Substitutions in a minibinder designed against ribosome-binding factor A

The target was ribosome-binding factor A from Fusobacteriota.

Target sequence: MKKQRLEGIGKEIMRVISKVLLEEVKNPKIKGLVSVTEVDVTEDLKFADTYFSILPPLKSDEKKYDHEEILEALNEIKGFLRKRVAEEVDIRYTPEIRVKLDNSMENAIKITKLLNDLKV

Starting minibinder sequence: SPARGEREFNQLVADFFRAFNAGDGTEAQLADFRRRIKELIAAVAEYPDDPLLEAYYYVLKLMLRVVDSD

This is the structural model for those sequences.
Amino acid sequence: MKKQRLEGIGKEIMRVISKVLLEEVKNPKIKGLVSVTEVDVTEDLKFADTYFSILPPLKSDEKKYDHEEILEALNEIKGFLRKRVAEEVDIRYTPEIRVKLDNSMENAIKITKLLNDLKV
Amino acid sequence: SPARGEREFNQLVADFFRAFNAGDGTEAQLADFRRRIKELIAAVAEYPDDPLLEAYYYVLKLMLRVVDSD
Repeated sequence: MKKQRLEGIGKEIMRVISKVLLEEVKNPKIKGLVSVTEVDVTEDLKFADTYFSILPPLKSDEKKYDHEEILEALNEIKGFLRKRVAEEVDIRYTPEIRVKLDNSMENAIKITKLLNDLKV
Repeated sequence: SPARGEREFNQLVADFFRAFNAGDGTEAQLADFRRRIKELIAAVAEYPDDPLLEAYYYVLKLMLRVVDSD
């Protein structure tokens, strides 16, 4: 598969999953709590590594679902997500979705804040 | 341009996480992010055939829902 085609497929998958997260998901552990930030399709088209970011709370809250609960909820719906991808993306074989949590930006912000507080 | 839209989206997301990750965002910052989200929604909607910008549209709508629910 050509690299440019693989990148295009990844963008289409991201579009479909982002639409489903906005319009169809009802589970409170997912709805309004996560967004898709990246989709990397493997060269053999077998897998779509799908990176979900947990949106920060707008105010400090005591009650949040932990990352493992959100990850479990996402894994429960990955078959449904794959079904929507198969319906909307024009590809002969729909990659299996591998759910990943992307907290790299969240971690970078925390590290920068710690360094600034220590005046390093 | 689509490249400008991508950079502006990435910058908006980074700024949003920076402002609210520890729960210390202000009402003034919320109002500013609401405005920026709406502006970027309008900008990415100009490219309906670009799947990446369409994905950003759905993410921005989700972010707007979160900002408006507070």

All structures and effects on binding reported here came from computation rather than experiment.

The first mutant combined L62K and V66M in helix 3. Binder Leu62 had rested against target Leu22, Ser35 and Leu55, and binder Val66 against target Leu58. Predicted binding was reduced, and the starting sequence remained the working design. The mutant could not be placed reliably on the target. A charge among leucines may have been costly, but neither substitution was tested alone.

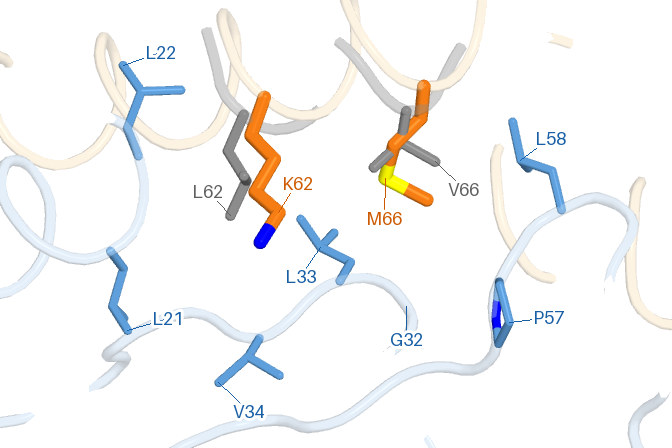
L62K and V66M near target Leu22, Leu33 and Leu58, with old side chains in gray, new ones in orange and target residues in blue. Dashes in these pictures mark polar contacts in a single prediction; the text follows the consensus of the predictions, so the two can differ.

In helix 1, V13F replaced a valine that only grazed target Met105. Predicted affinity was much higher, and this mutant became the working design. Phe13 lay against target Thr37, Ser53 and Met105, suggesting that the ring reached a strand surface too distant for valine. Nearby, binder Phe16 exchanged target Pro56 and Leu58 for Leu33.

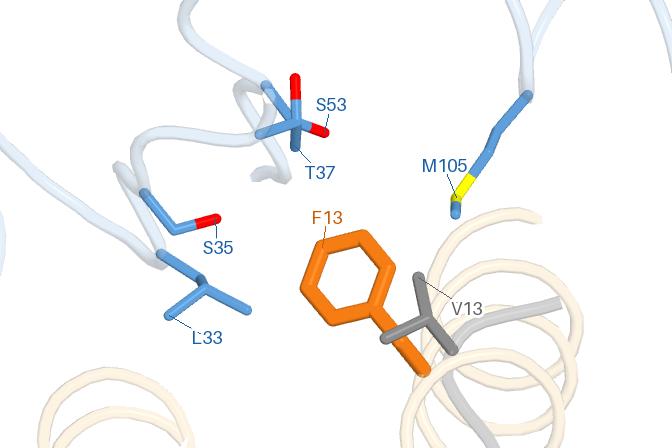
V13F with target Leu33, Thr37, Ser53 and Met105.

D70Q altered the binder's last residue, which lightly touched target Lys59. Predicted affinity was lower, so Asp70 stayed. Gln70 met target Leu58 instead, while binder Leu30 lost that contact. Removing a negative charge near the lysine may have weakened an electrostatic attraction.

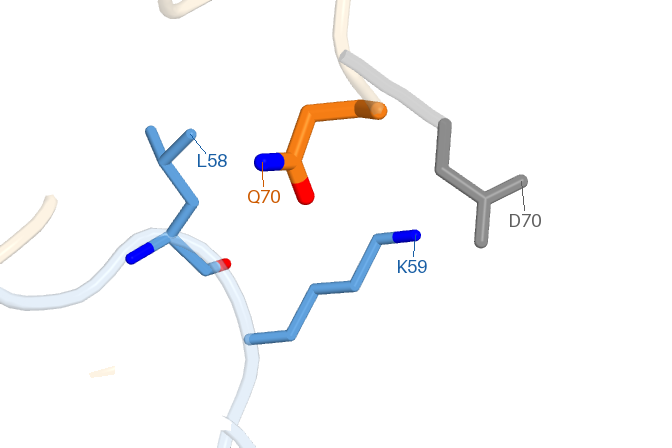
D70Q with target Leu58 and Lys59.

The next mutant paired L30Y in helix 2 with L52W in helix 3. Leu30 had contacted target Leu58, and Leu52 target Lys11 and Met14. Predicted binding was sharply reduced, and both leucines were retained. No dependable model of the complex emerged. Either aromatic ring might have been too bulky for its site.

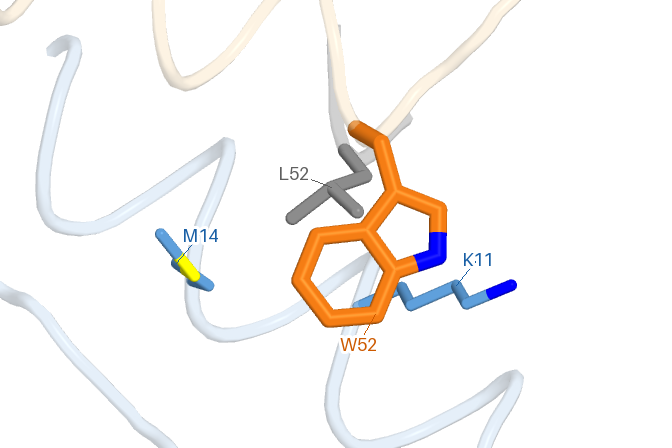
L52W with target Lys11 and Met14.

A14L enlarged a helix 1 residue that just reached target Met105. Predicted binding was essentially unchanged, and the substitution was not kept. Leucine made fuller contact with the methionine, which apparently added little.

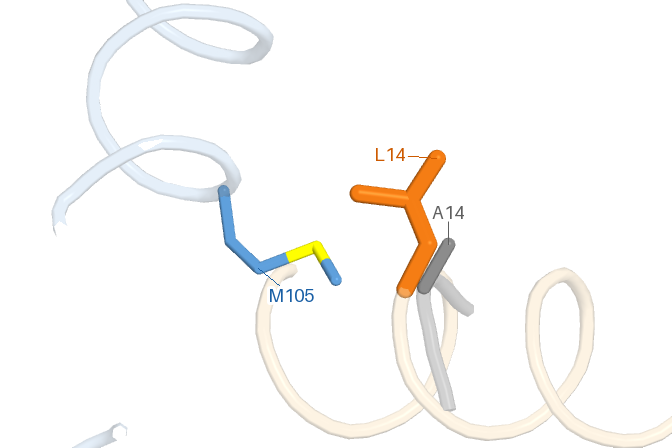
A14L with target Met105.

A55S added a hydroxyl where helix 3 sat against target Met14 and Arg15. Predicted affinity stayed about the same, and Ala55 remained. Serine still touched Met14 and formed a hydrogen bond to the Arg15 backbone. It was probably small enough to fit, with the bond perhaps only repaying the cost of taking a hydroxyl out of water.

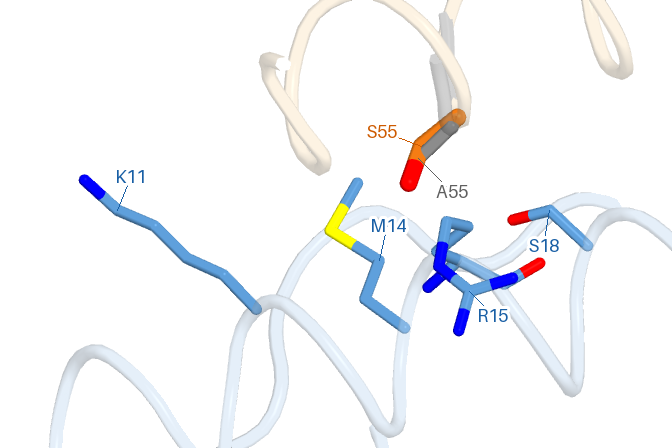
A55S with target Met14 and Arg15.

Further along helix 3, M63V shortened a side chain that leaned on target Leu33. The mutant had much lower predicted affinity and was dropped. Valine still reached Leu33, but binder Phe13 lost target Thr37 and binder Leu30 lost target Leu58. The long, flexible methionine may have seated the binder in a way that a short, β-branched residue could not.

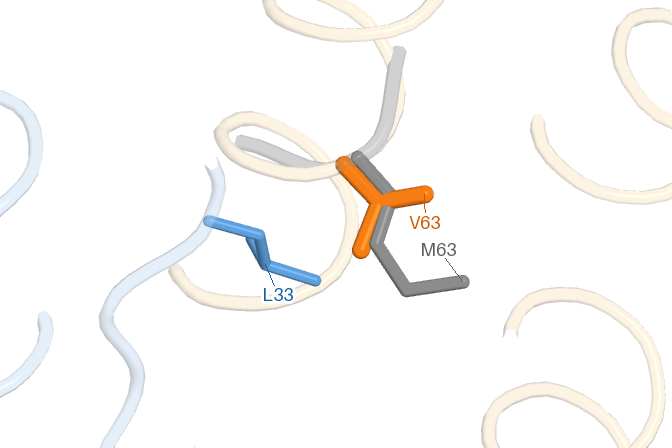
M63V with target Leu33.

L52M and A55L were made together in helix 3, where Leu52 had touched target Lys11 and Met14, and Ala55 target Met14 and Arg15. The pair greatly reduced predicted binding and was discarded. The binding orientation was left uncertain. Leucine at position 55 plausibly crowded the target helix, although a contribution from L52M could not be excluded.

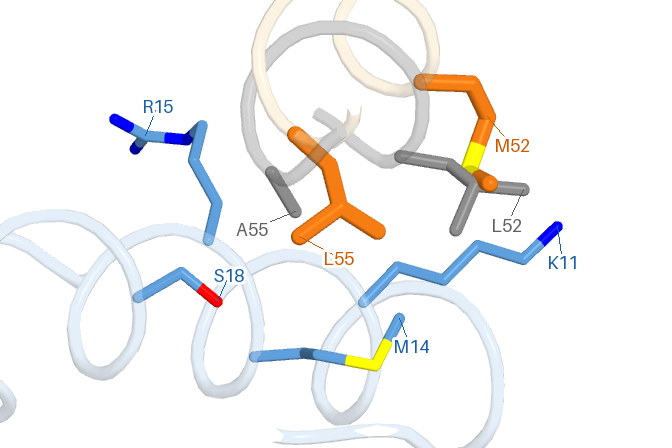
L52M and A55L with target Lys11, Met14 and Arg15.

F16L removed a helix 1 ring that lay against target Leu33 and Leu55. Predicted affinity was far lower, so Phe16 was kept. Leu16 made no consistent contact with the target, and binder Met63 and Val66 both lost target Leu33. The ring therefore seemed to support packing by both helices.

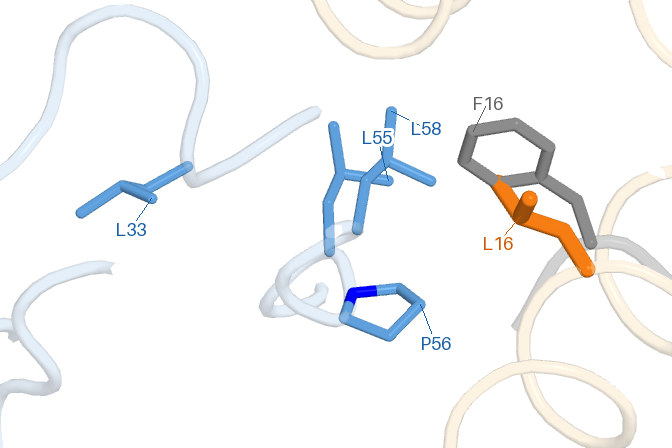
F16L with target Leu33, Leu55, Pro56 and Leu58.

In helix 3, V59T exchanged a methyl for a hydroxyl on a residue adjoining target Ser35. Predicted binding improved, and the substitution joined V13F in the working design. Thr59 lightly touched target Ser18, Ser35 and Val36, and binder Pro51 gained target Arg15. A polar residue of similar shape may have suited the serines better, though no hydrogen bond was identified.

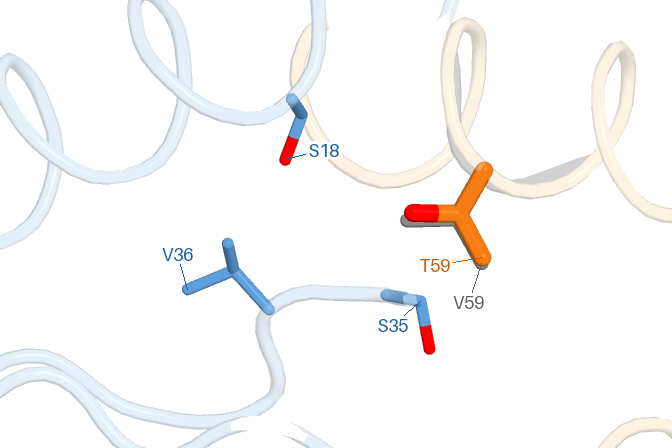
V59T with target Ser18, Ser35 and Val36.

E54L replaced a helix 3 glutamate that lay along target Arg15 and formed a salt bridge with it. Predicted binding was effectively unchanged, and Glu54 stayed. Leucine preserved the packing without the charge pair, suggesting that the salt bridge offered little net advantage.

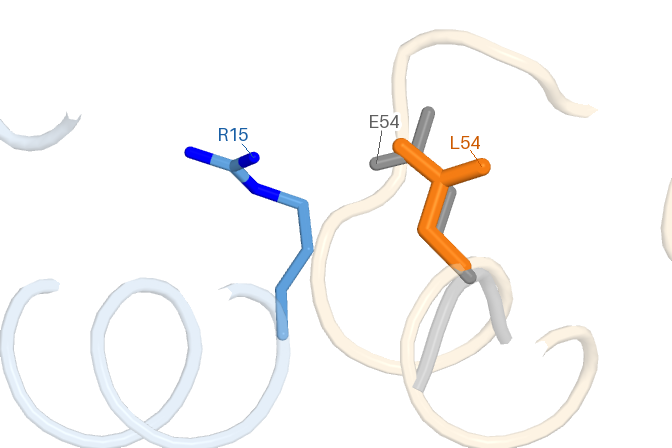
E54L with target Arg15.

A55V returned to the binder alanine facing target Met14 and Arg15. A large reduction in predicted binding followed, and alanine was retained. Valine touched the same residues, but binder Leu52 lost target Met14 and binder Phe13 lost target Thr37 and Ser53. Given the tolerance of serine and the result for the leucine-containing pair, this site probably had room only for a small side chain.

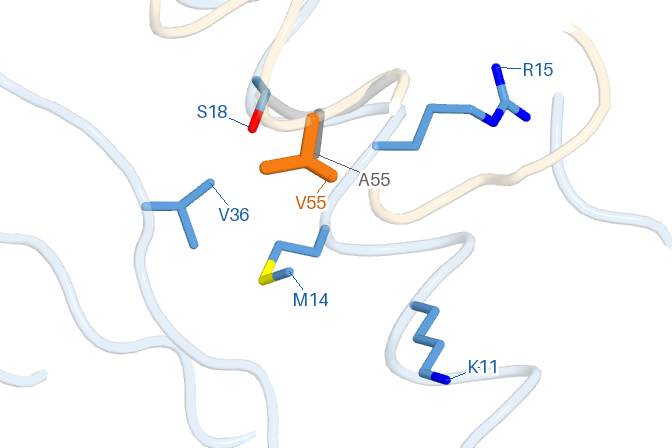
A55V with target Met14, Arg15 and Ser18.

D24E lengthened a binder loop residue in marginal contact with target Leu58. Predicted affinity was similar, and the substitution was left out. Glutamate had the same charge and an equally faint contact, consistent with a peripheral position.

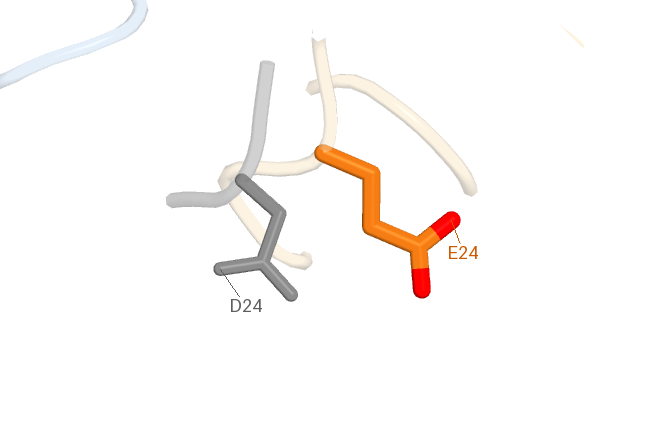
D24E, with no target residue near enough to be drawn.

F17K and F20S replaced two helix 1 rings. Phe17 had contacted target Leu55, Met105, Glu106 and Ile109, and Phe20 target Leu55 and Leu58. Predicted affinity was higher, and both substitutions entered the working design. Lys17 and Ser20 still touched target Leu55, and Ser20 hydrogen-bonded to the backbone of target Pro56. Target Leu58 gained a backbone-to-backbone hydrogen bond with binder Gly25 and packing from binder Phe16. Less bulk may have let this target loop settle closer, but the two substitutions' effects could not be separated.

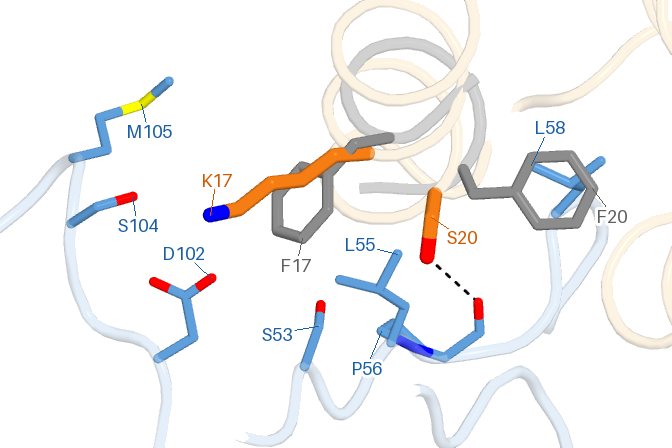
F17K and F20S with target Leu55, Pro56, Leu58 and Met105.

R65Y changed a helix 3 arginine that hydrogen-bonded to the backbone of target Leu22 while sitting near the positive charge of target Lys26. Predicted binding was reduced, and Arg65 remained. Tyrosine lay against target Lys31 and Gly32 instead. Losing the hydrogen bond probably outweighed any relief from charge repulsion.

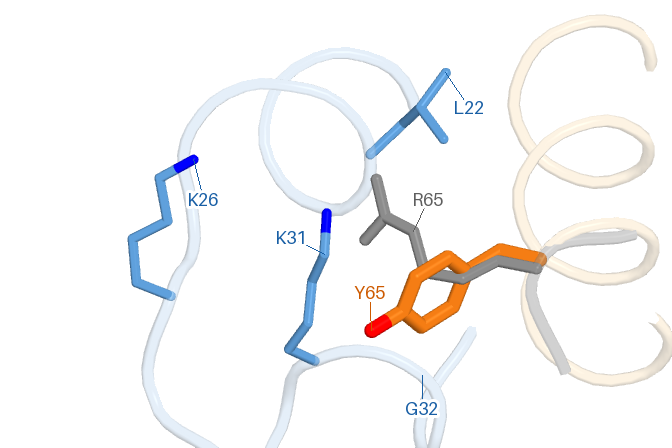
R65Y with target Leu22, Lys26, Lys31 and Gly32.

E54W put a large ring in place of the binder glutamate paired with target Arg15. This left predicted binding about the same, and the substitution was not adopted. Like leucine, tryptophan lay against Arg15 without a salt bridge, implying that the position accepted varied size and chemistry.

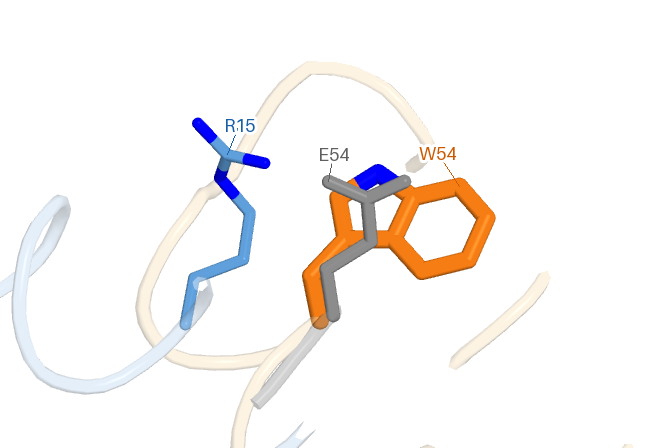
E54W with target Arg15.

The best design overall carried V13F, F17K, F20S and V59T. Its interface was modelled with confidence, and its predicted affinity was much higher than that of the starting design.

Final sequence: SPARGEREFNQLFADFKRASNAGDGTEAQLADFRRRIKELIAAVAEYPDDPLLEAYYYTLKLMLRVVDSD

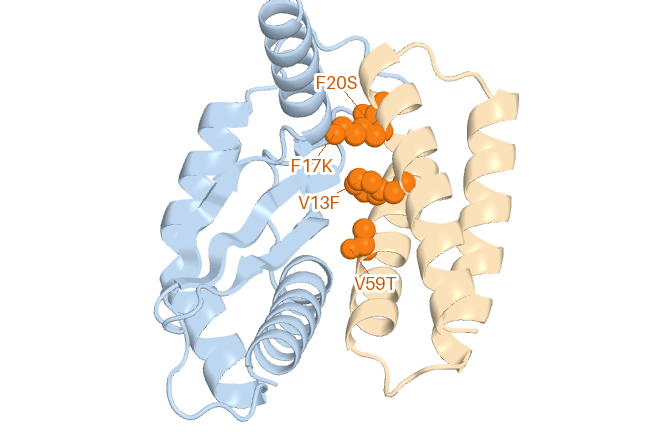
The final complex, with the target in pale blue, the binder in pale orange and side chains that differ from the start as orange spheres.

Taken together, the predictions favored aromatic rings at binder positions 13 and 16, against the target strand surface formed by Leu33, Thr37, Ser53 and Leu55, with binder Met63 also on Leu33. Near the target loop containing Pro56 and Leu58, they preferred binder Lys17 and Ser20, as a pair, to two phenylalanines. Helix 3 did best with alanine or serine at 55, threonine at 59 and a hydrogen-bonding arginine at 65, and aspartate was preferred to glutamine at 70, beside target Lys59. Binder positions 14, 24 and 54 tolerated the substitutions tried. The predictions weighed most heavily against shortening binder Phe16 or Met63, placing a branched side chain at 55, and combining L30Y with L52W. They also disfavored tyrosine at 65 and the pairing of L62K with V66M, where the final design kept leucine and valine against target Leu21, Leu22 and Leu33.